# Mutating a nanobody against an M67 family metallopeptidase

The target was an M67 family metallopeptidase from an Alphaproteobacteria bacterium.

Target sequence: MTVSAVSLAAADLAALARAAEETFPDEACAILEGTVTGTVVQVERVHLAPNVAADRRLAFEVDPRVLLRLHRELRGTPRDIVGVWHSHPDGNATPSATDFARTYDPSLAWIITGVTGAGATASRAFRVDSVAFAEVALTERRS

Starting nanobody, numbered sequentially: DVQLVESGGGLVQPGGSLRLSCAASESISRINMMAWYRQGPGEQRELVAVIYSTGIAFYADSVKGRFTISRDNAKNMVYLLMSNLRPEDTAVYYCNRLLKGPWGQGTQVTVSS

Computed backbone of the complex, before any changes:
């Protein structure tokens, strides 16, 4: 199934932007929980996670305890881990290298938020194909 | 790219033990977290255990006390020692860096009386 869009609540996107700003100049990260409807990834909950990478300005690694808890909580429900969010402290909301695509799980959608000392800039969504990230639509849901 | 090859699976009786191995194509000494995942029939792939470069490990509640993850950085190996196996542990087991792909072929563990 080829993802065409990622949808999340406007409030969740705003919370991610704030997390990026609060974590600057380190990369922030989060796990995206939700469902897939047709070709749309529906993000329903956002789980901010500590970045446990050795050099958090240049990389992110999600604290595995967040993933362990979520797999337990979501087992037997219709919801799953559907994606990953992280911030780029260089202000660029695009993947920085093609090896992200080679090393990232292709079943997950990605949201990247650019951030600088002046604040969050833009958020963009991607799917992983065999050699690169391919941008997809990012839609905000209003309540 | 780090290529990862899983082995050591097989058919085992409930209560039995298996040791899974994961051979890496490159040095793992600089990789902070290595992990084992599993995917049962008709299920999503789930995280089972994680080991840090320091040797500190975390486990899913379903396997805590029964499974032990370890790593040998000199040999570029990661292991999963599984004991007191149960039918619900039946799955294809995969190793990887946390949240990374692509996935290898995995190694099948079948627990059946």

All structures and outcomes were computed rather than measured, with each mutation judged from its predicted interface.

## The CDR loops and their target patches

Trial 1. My guess from the prediction was that Y52F/G101A strengthened binding. In CDR2, Y52 had rested against target P64, and F52, lacking the hydroxyl, reached target V52 as well. A nonpolar ring plausibly suited these nonpolar neighbours. In CDR3, A101 kept the backbone hydrogen bond that glycine had made with target T103, while binder L99 lost touch with target V84. Neither mutation was tested alone, and both entered the parent sequence.

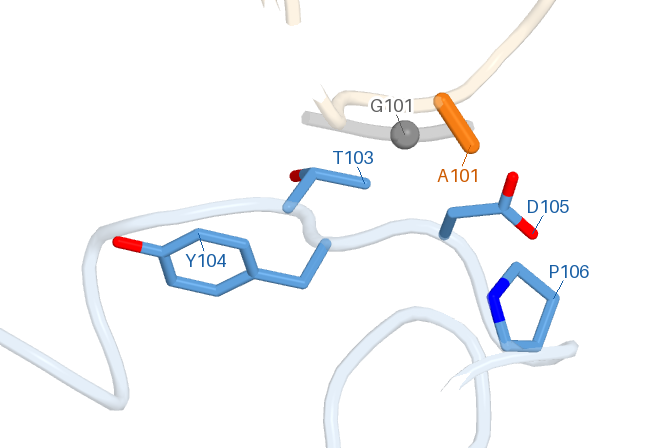
G101A beside target T103, Y104, D105 and P106, with the old side chain gray, the new one orange and target residues blue. These views use one predicted model apiece and draw its polar contacts as dashes; the description keeps to bonds found in a majority of the models.

Trial 2. The F58Y/R97Y variant was expected to bind far less tightly than the parent sequence. The CDR2 ring at 58 moved from target R65 to P64, and CDR3 position 97 traded a glancing contact with target T103 for one with D105. The pose shifted: binder E46 left target H71, binder L47 lost its backbone hydrogen bond to that histidine, and binder L99 left target V62. These wider losses may have mattered most. The pair was dropped.

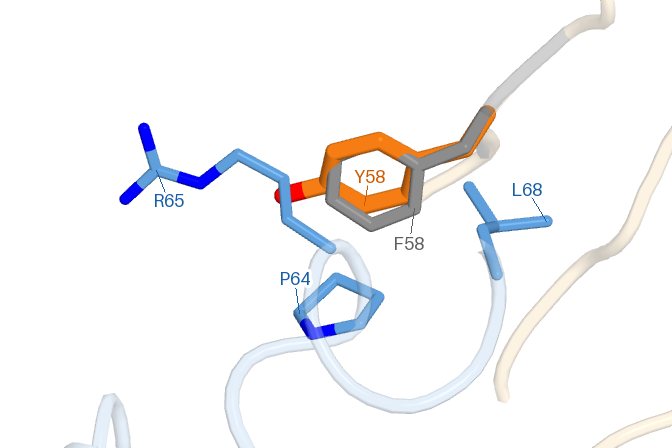
F58Y with target P64, R65 and L68, the old binder laid onto the new pose.

Trial 3. Applied to the parent sequence, R97H/K100Q disfavored predicted binding. R97 had grazed target T103, whereas H97 found no stable partner. K100 had lain against target T103 and Y104, but Q100 only brushed target R102, T103 and D105. Shortening both CDR3 side chains probably thinned the packing against this loop, and neither mutation was kept.

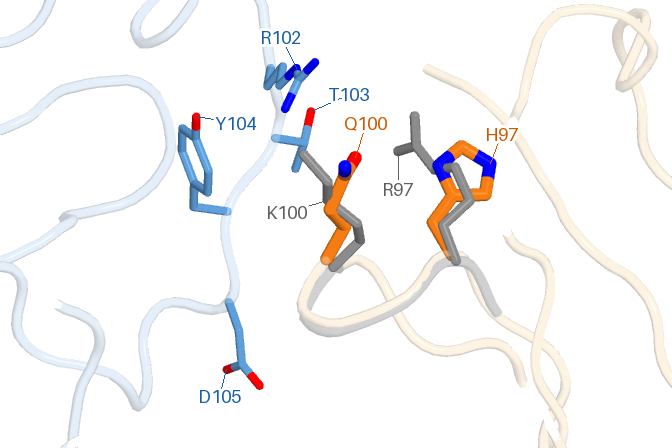
R97H/K100Q with target R102, T103, Y104 and D105.

Trial 4. With M33Q/A57T in place, the target was predicted to be engaged better than by the parent sequence. In CDR1, M33 had leaned on target V52, E61 and P64. Q33 instead hydrogen-bonded to target E61 and the V62 backbone, suggesting that an amide suited this partly polar stretch. CDR2 position 57 had no stable contact before or after, although its contribution could not be excluded. Binder F58 also gained target P64, binder L99 reached target L108, and binder K100 hydrogen-bonded to target Y104. Both mutations were carried forward.

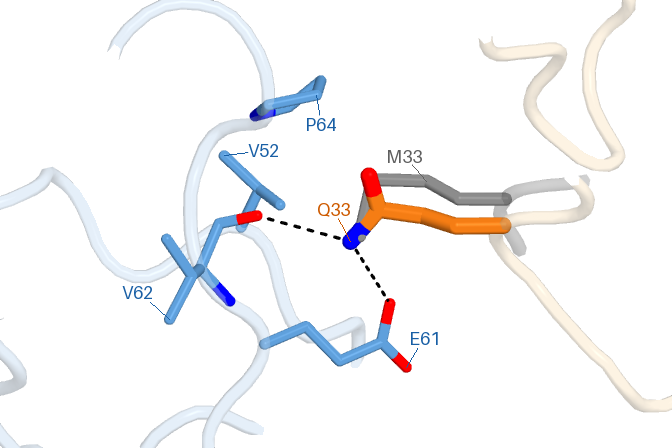
M33Q with target V52, E61, V62 and P64.

Trial 5. I flagged Q33D/A101K as probably much looser than the parent sequence in predicted binding. Q33 had bonded to target E61 and V62, and A101 to the target T103 backbone, but the variant could not be placed reliably. Aspartate cannot donate hydrogen bonds as glutamine does and might have repelled target E61, though the bulky new lysine could also have interfered. Both were discarded.

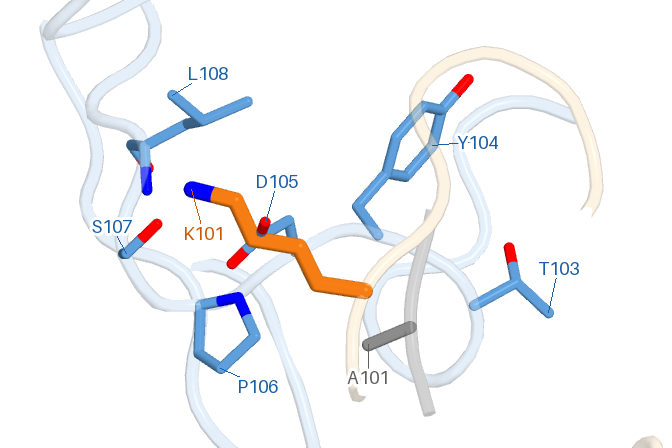
A101K with target T103, Y104, D105, P106, S107 and L108, the variant laid onto the earlier design's pose.

Trial 6. My reading of the prediction was that L99I/A101F greatly weakened binding. I99 retained target V62 and L67 but lost target L108 and a backbone hydrogen bond with D105. F101 lay against target Y104, D105 and P106, giving up alanine's backbone bond with T103. Binder L47 also lost its bond to target H71. The added aromatic surface apparently could not offset these losses, so the parent sequence stood.

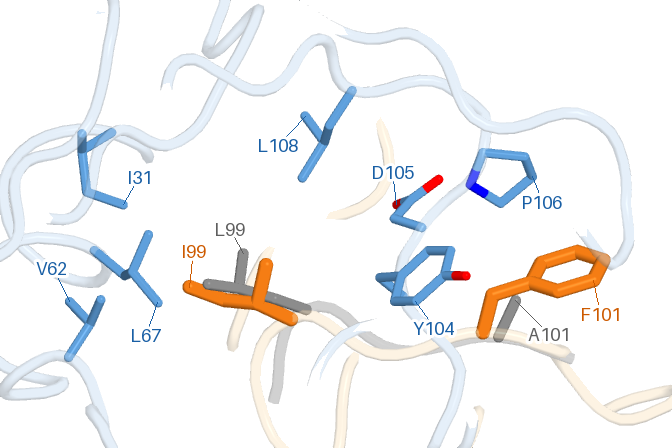
L99I/A101F with target I31, V62, L67, Y104, D105, P106 and L108.

Trial 7. The F58D variant was predicted to hold the target far less tightly than the parent sequence. F58 had covered target P64 and R65 at the start of a helix, and without it no reliable pose emerged. Aspartate could in principle pair with arginine, but this single mutation suggested that the site needed a ring's broad nonpolar face more than an opposite charge. F58 stayed.

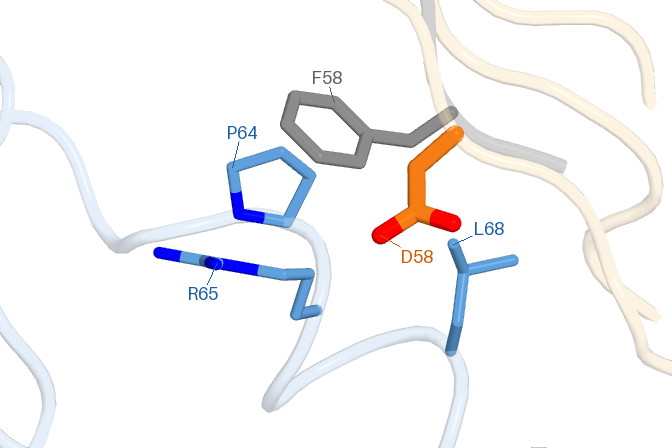
F58D with target P64, R65 and L68.

## CDR3 and the target loop around Y104

Trial 8. Applied to the parent sequence, K100P favored binding in the prediction. Lysine had contacted target T103 and Y104, hydrogen-bonding to the latter. Proline sat against target D105 and L108 and took over the backbone bond to D105 from binder L99. Its ring restricts the backbone and may have settled CDR3 into a better-fitting shape.

The effects reached the framework, where binder E43 gained a salt bridge with target R75 and binder Q44 bonded to the target G76 and R79 backbones. In exchange, binder Q33 lost its bond to target E61, and binder L99 left target L67. K100P joined the parent sequence.

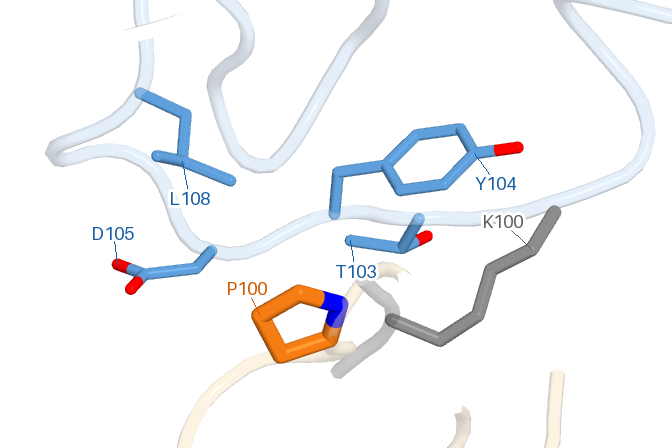
K100P with target T103, Y104, D105 and L108.

Trial 9. With R97Y/L99I in place, modelled engagement was about as good as with the parent sequence. Y97 stayed against target R102 without arginine's like charge, but lost a hydrogen bond to the target T103 backbone. I99 kept target V62, V84 and Y104, exchanged F60 for W110, and added a backbone bond to target R102. Binder P102 gained target D105, while binder P100 left target L108 and binder D1 and L47 lost hydrogen bonds. Gains and losses seemed to cancel, and the pair was not adopted.

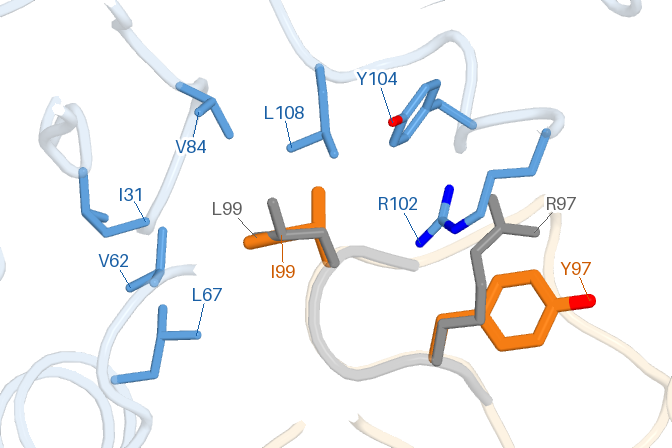
R97Y/L99I with target I31, V62, L67, V84, R102, Y104 and L108.

## Around target P64 and the R102–D105 stretch

Trial 10. I flagged V50I/L99V as a probable large loss of predicted affinity against the parent sequence. V50 in CDR2 had touched target P64, and L99 had nestled among target F60, V62, V84 and Y104. The variant had no dependable pose to explain the result. Valine may have been too short for that hydrophobic cluster, or isoleucine too large beside the proline. Neither was retained.

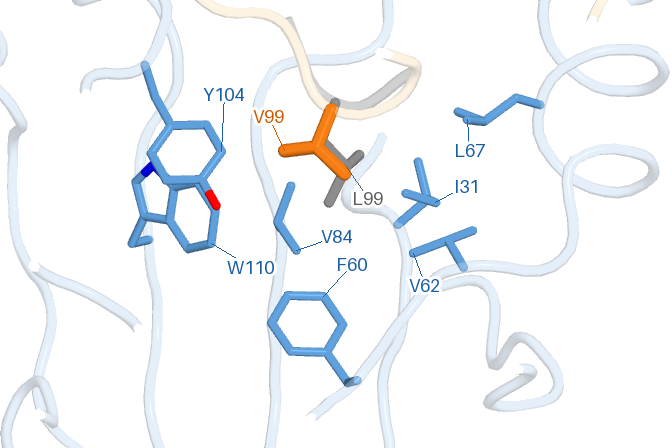
L99V with target I31, F60, V62, L67, V84, Y104 and W110, the variant laid onto the earlier design's pose.

Trial 11. My guess from the computation was that I31L/P102A sharply weakened binding. Binder I31 in CDR1 had only skimmed target R102, whereas binder P102 had rested on target T103 and Y104. The new complex was too uncertain to read. Losing proline's packing and rigidity seemed the likelier cause, though it was not isolated. The parent sequence was unchanged.

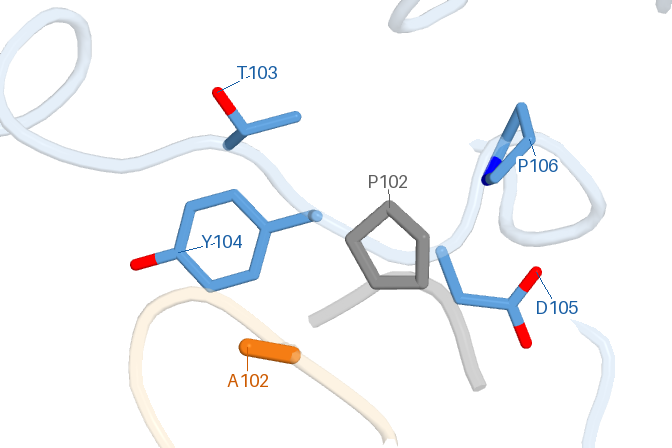
P102A with target T103, Y104, D105 and P106, the variant laid onto the earlier design's pose.

Trial 12. The F58A/P102R variant was expected to bind much more weakly than the parent sequence. A58 still touched target P64 but no longer reached R65, and arginine at binder position 102 replaced proline's contacts with nothing stable. Binder D1 and R97 lost their hydrogen bonds to target T103, as did binder L47 to target H71. Removing both rings probably loosened two patches at once, and the variant was set aside.

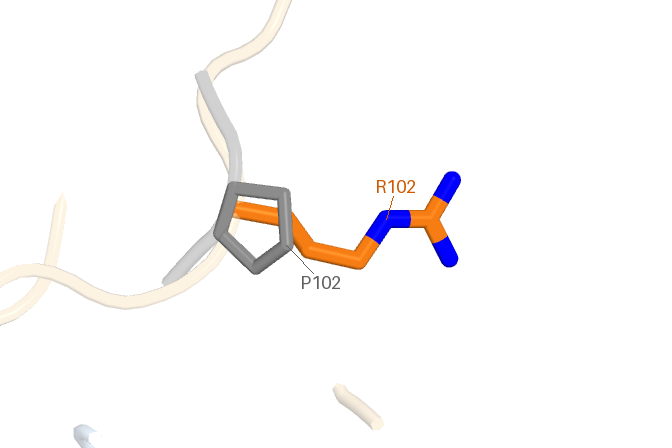
P102R, the old binder laid onto the new pose, with no target residue near enough to draw.

Trial 13. Applied to the parent sequence, I31V/V50P was roughly neutral for predicted binding. Binder V31 grazed target R102 as isoleucine had, and P50 kept valine's contact with target P64 while adding L68. Another compact nonpolar residue apparently fitted at 50, but without a clear benefit neither mutation was kept.

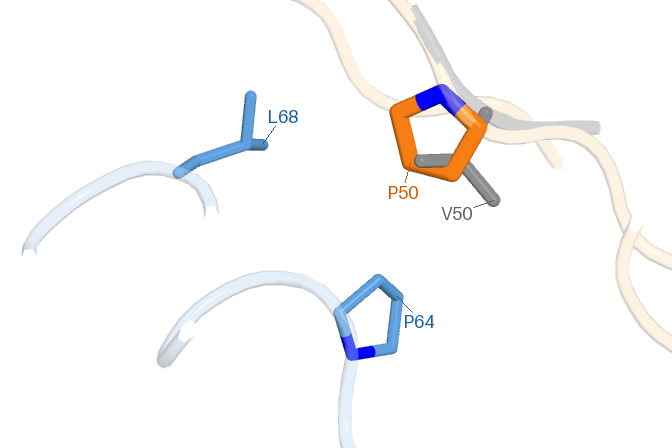
V50P with target P64 and L68.

Trial 14. With L98V/P100Y in place, computed engagement was far worse than with the parent sequence. L98 in CDR3 had pressed on target P64 and L67, but the shorter valine scarcely reached L67. Y100 met target R102, abandoning proline's packing on target D105 and L108 and its backbone bond. Binder Q33 regained its bond to target E61, but binder D1, E43 and Q44 lost polar contacts. Reduced reach and a rearranged CDR3 could both have contributed. The pair was dropped.

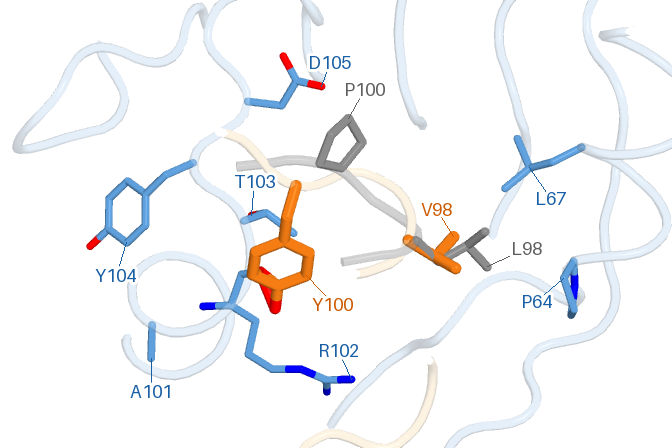
L98V/P100Y with target P64, L67, A101, R102, T103, Y104 and D105.

Trial 15. I flagged V50R/A101F as probably far looser than the parent sequence, going by the prediction. The nanobody took a different pose. Position 50 left target P64 for a salt bridge with target D105 and a hydrogen bond to S107. Position 101, formerly in light contact with target T103, Y104 and D105, landed on target L68 and H71. The new bonds likely reflected displacement by one or both larger side chains, and neither was carried forward.

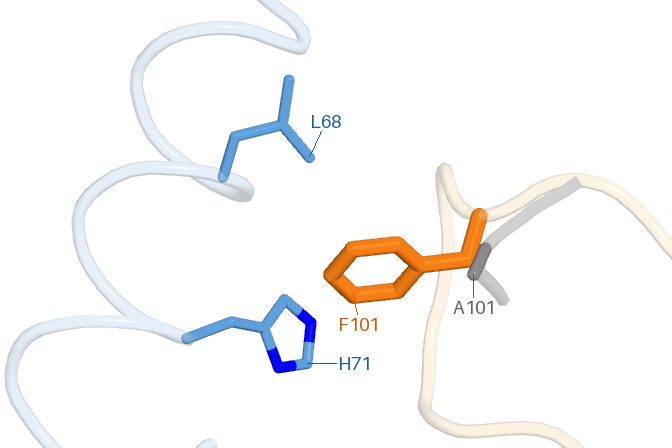
A101F with target L68 and H71, the old binder laid onto the new pose.

## CDR1 and CDR3 near target R102

Trial 16. My reading of the prediction was that R30G/I31L left binding about unchanged. Both CDR1 positions only brushed target R102 before and after, suggesting a peripheral role. The backbone bond to target H71 passed from binder L47 to R45, and binder L99 left target Y104. The pair was not adopted, but its tolerance pointed further toward P102A as the problem in trial 11.

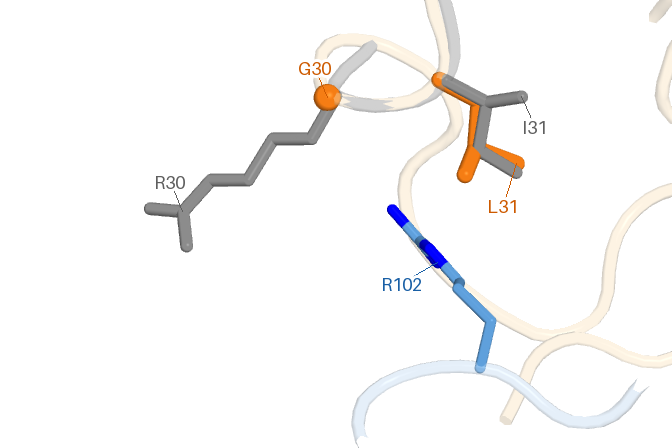
R30G/I31L with target R102.

Trial 17. The P100H/P102R variant was predicted to bind far less tightly than the parent sequence. H100 touched target T103 in place of D105 and L108, losing the backbone bond, and binder position 102 again lost its hold on target T103 and Y104. As in trial 14, binder Q33 recovered its bond to target E61 while binder D1, E43 and Q44 lost polar contacts. The repetition suggested that P100 helped seat the whole nanobody. Both prolines stayed.

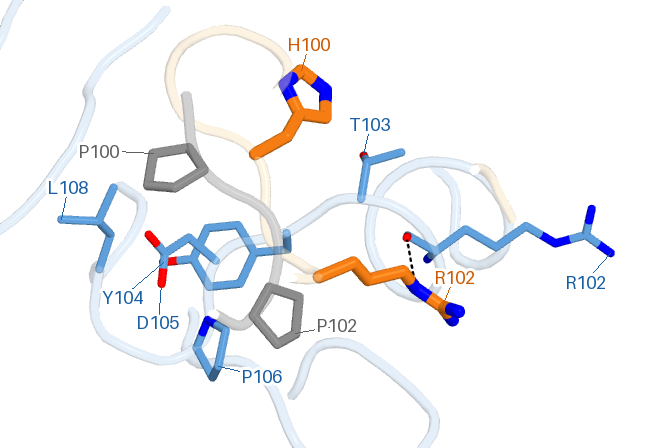
P100H/P102R with target R102, T103, Y104, D105, P106 and L108.

## The whole interface

The best design carried M33Q/Y52F/A57T/K100P/G101A. It had a confidently modelled interface and was predicted to bind far better than the starting nanobody.

Final sequence: DVQLVESGGGLVQPGGSLRLSCAASESISRINQMAWYRQGPGEQRELVAVIFSTGITFYADSVKGRFTISRDNAKNMVYLLMSNLRPEDTAVYYCNRLLPAPWGQGTQVTVSS

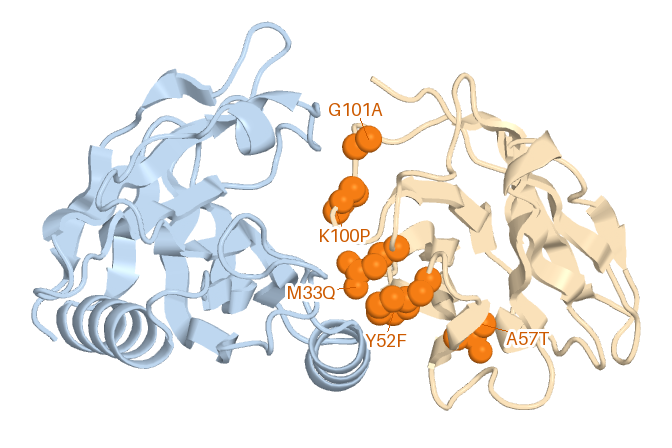
The final complex, with the target pale blue, the binder pale orange and side chains that differ from the start as orange spheres.

The predictions favored nonpolar cover around target P64, R65, L67 and L68, supplied by binder L47, F52, F58, L98 and a compact valine or proline at 50. Beside it, they favored an amide at binder position 33, facing target E61 and V62. In CDR3, they favored leucine at 99 for the cluster around target V62 and V84, with isoleucine tolerated in one setting, followed by proline, a small residue and proline along the target T103–D105 loop. Framework E43, E46 and D61 supplied salt bridges to target R75 and R72, and binder Q44 bonded to the nearby backbone, though none of these was varied.

The predictions argued most directly against aspartate at binder position 58. Evidence from paired mutations also disfavored an acid at 33, bulk at 50 or 101, shorter side chains at 98 or 99, and replacing the proline at 100 or 102.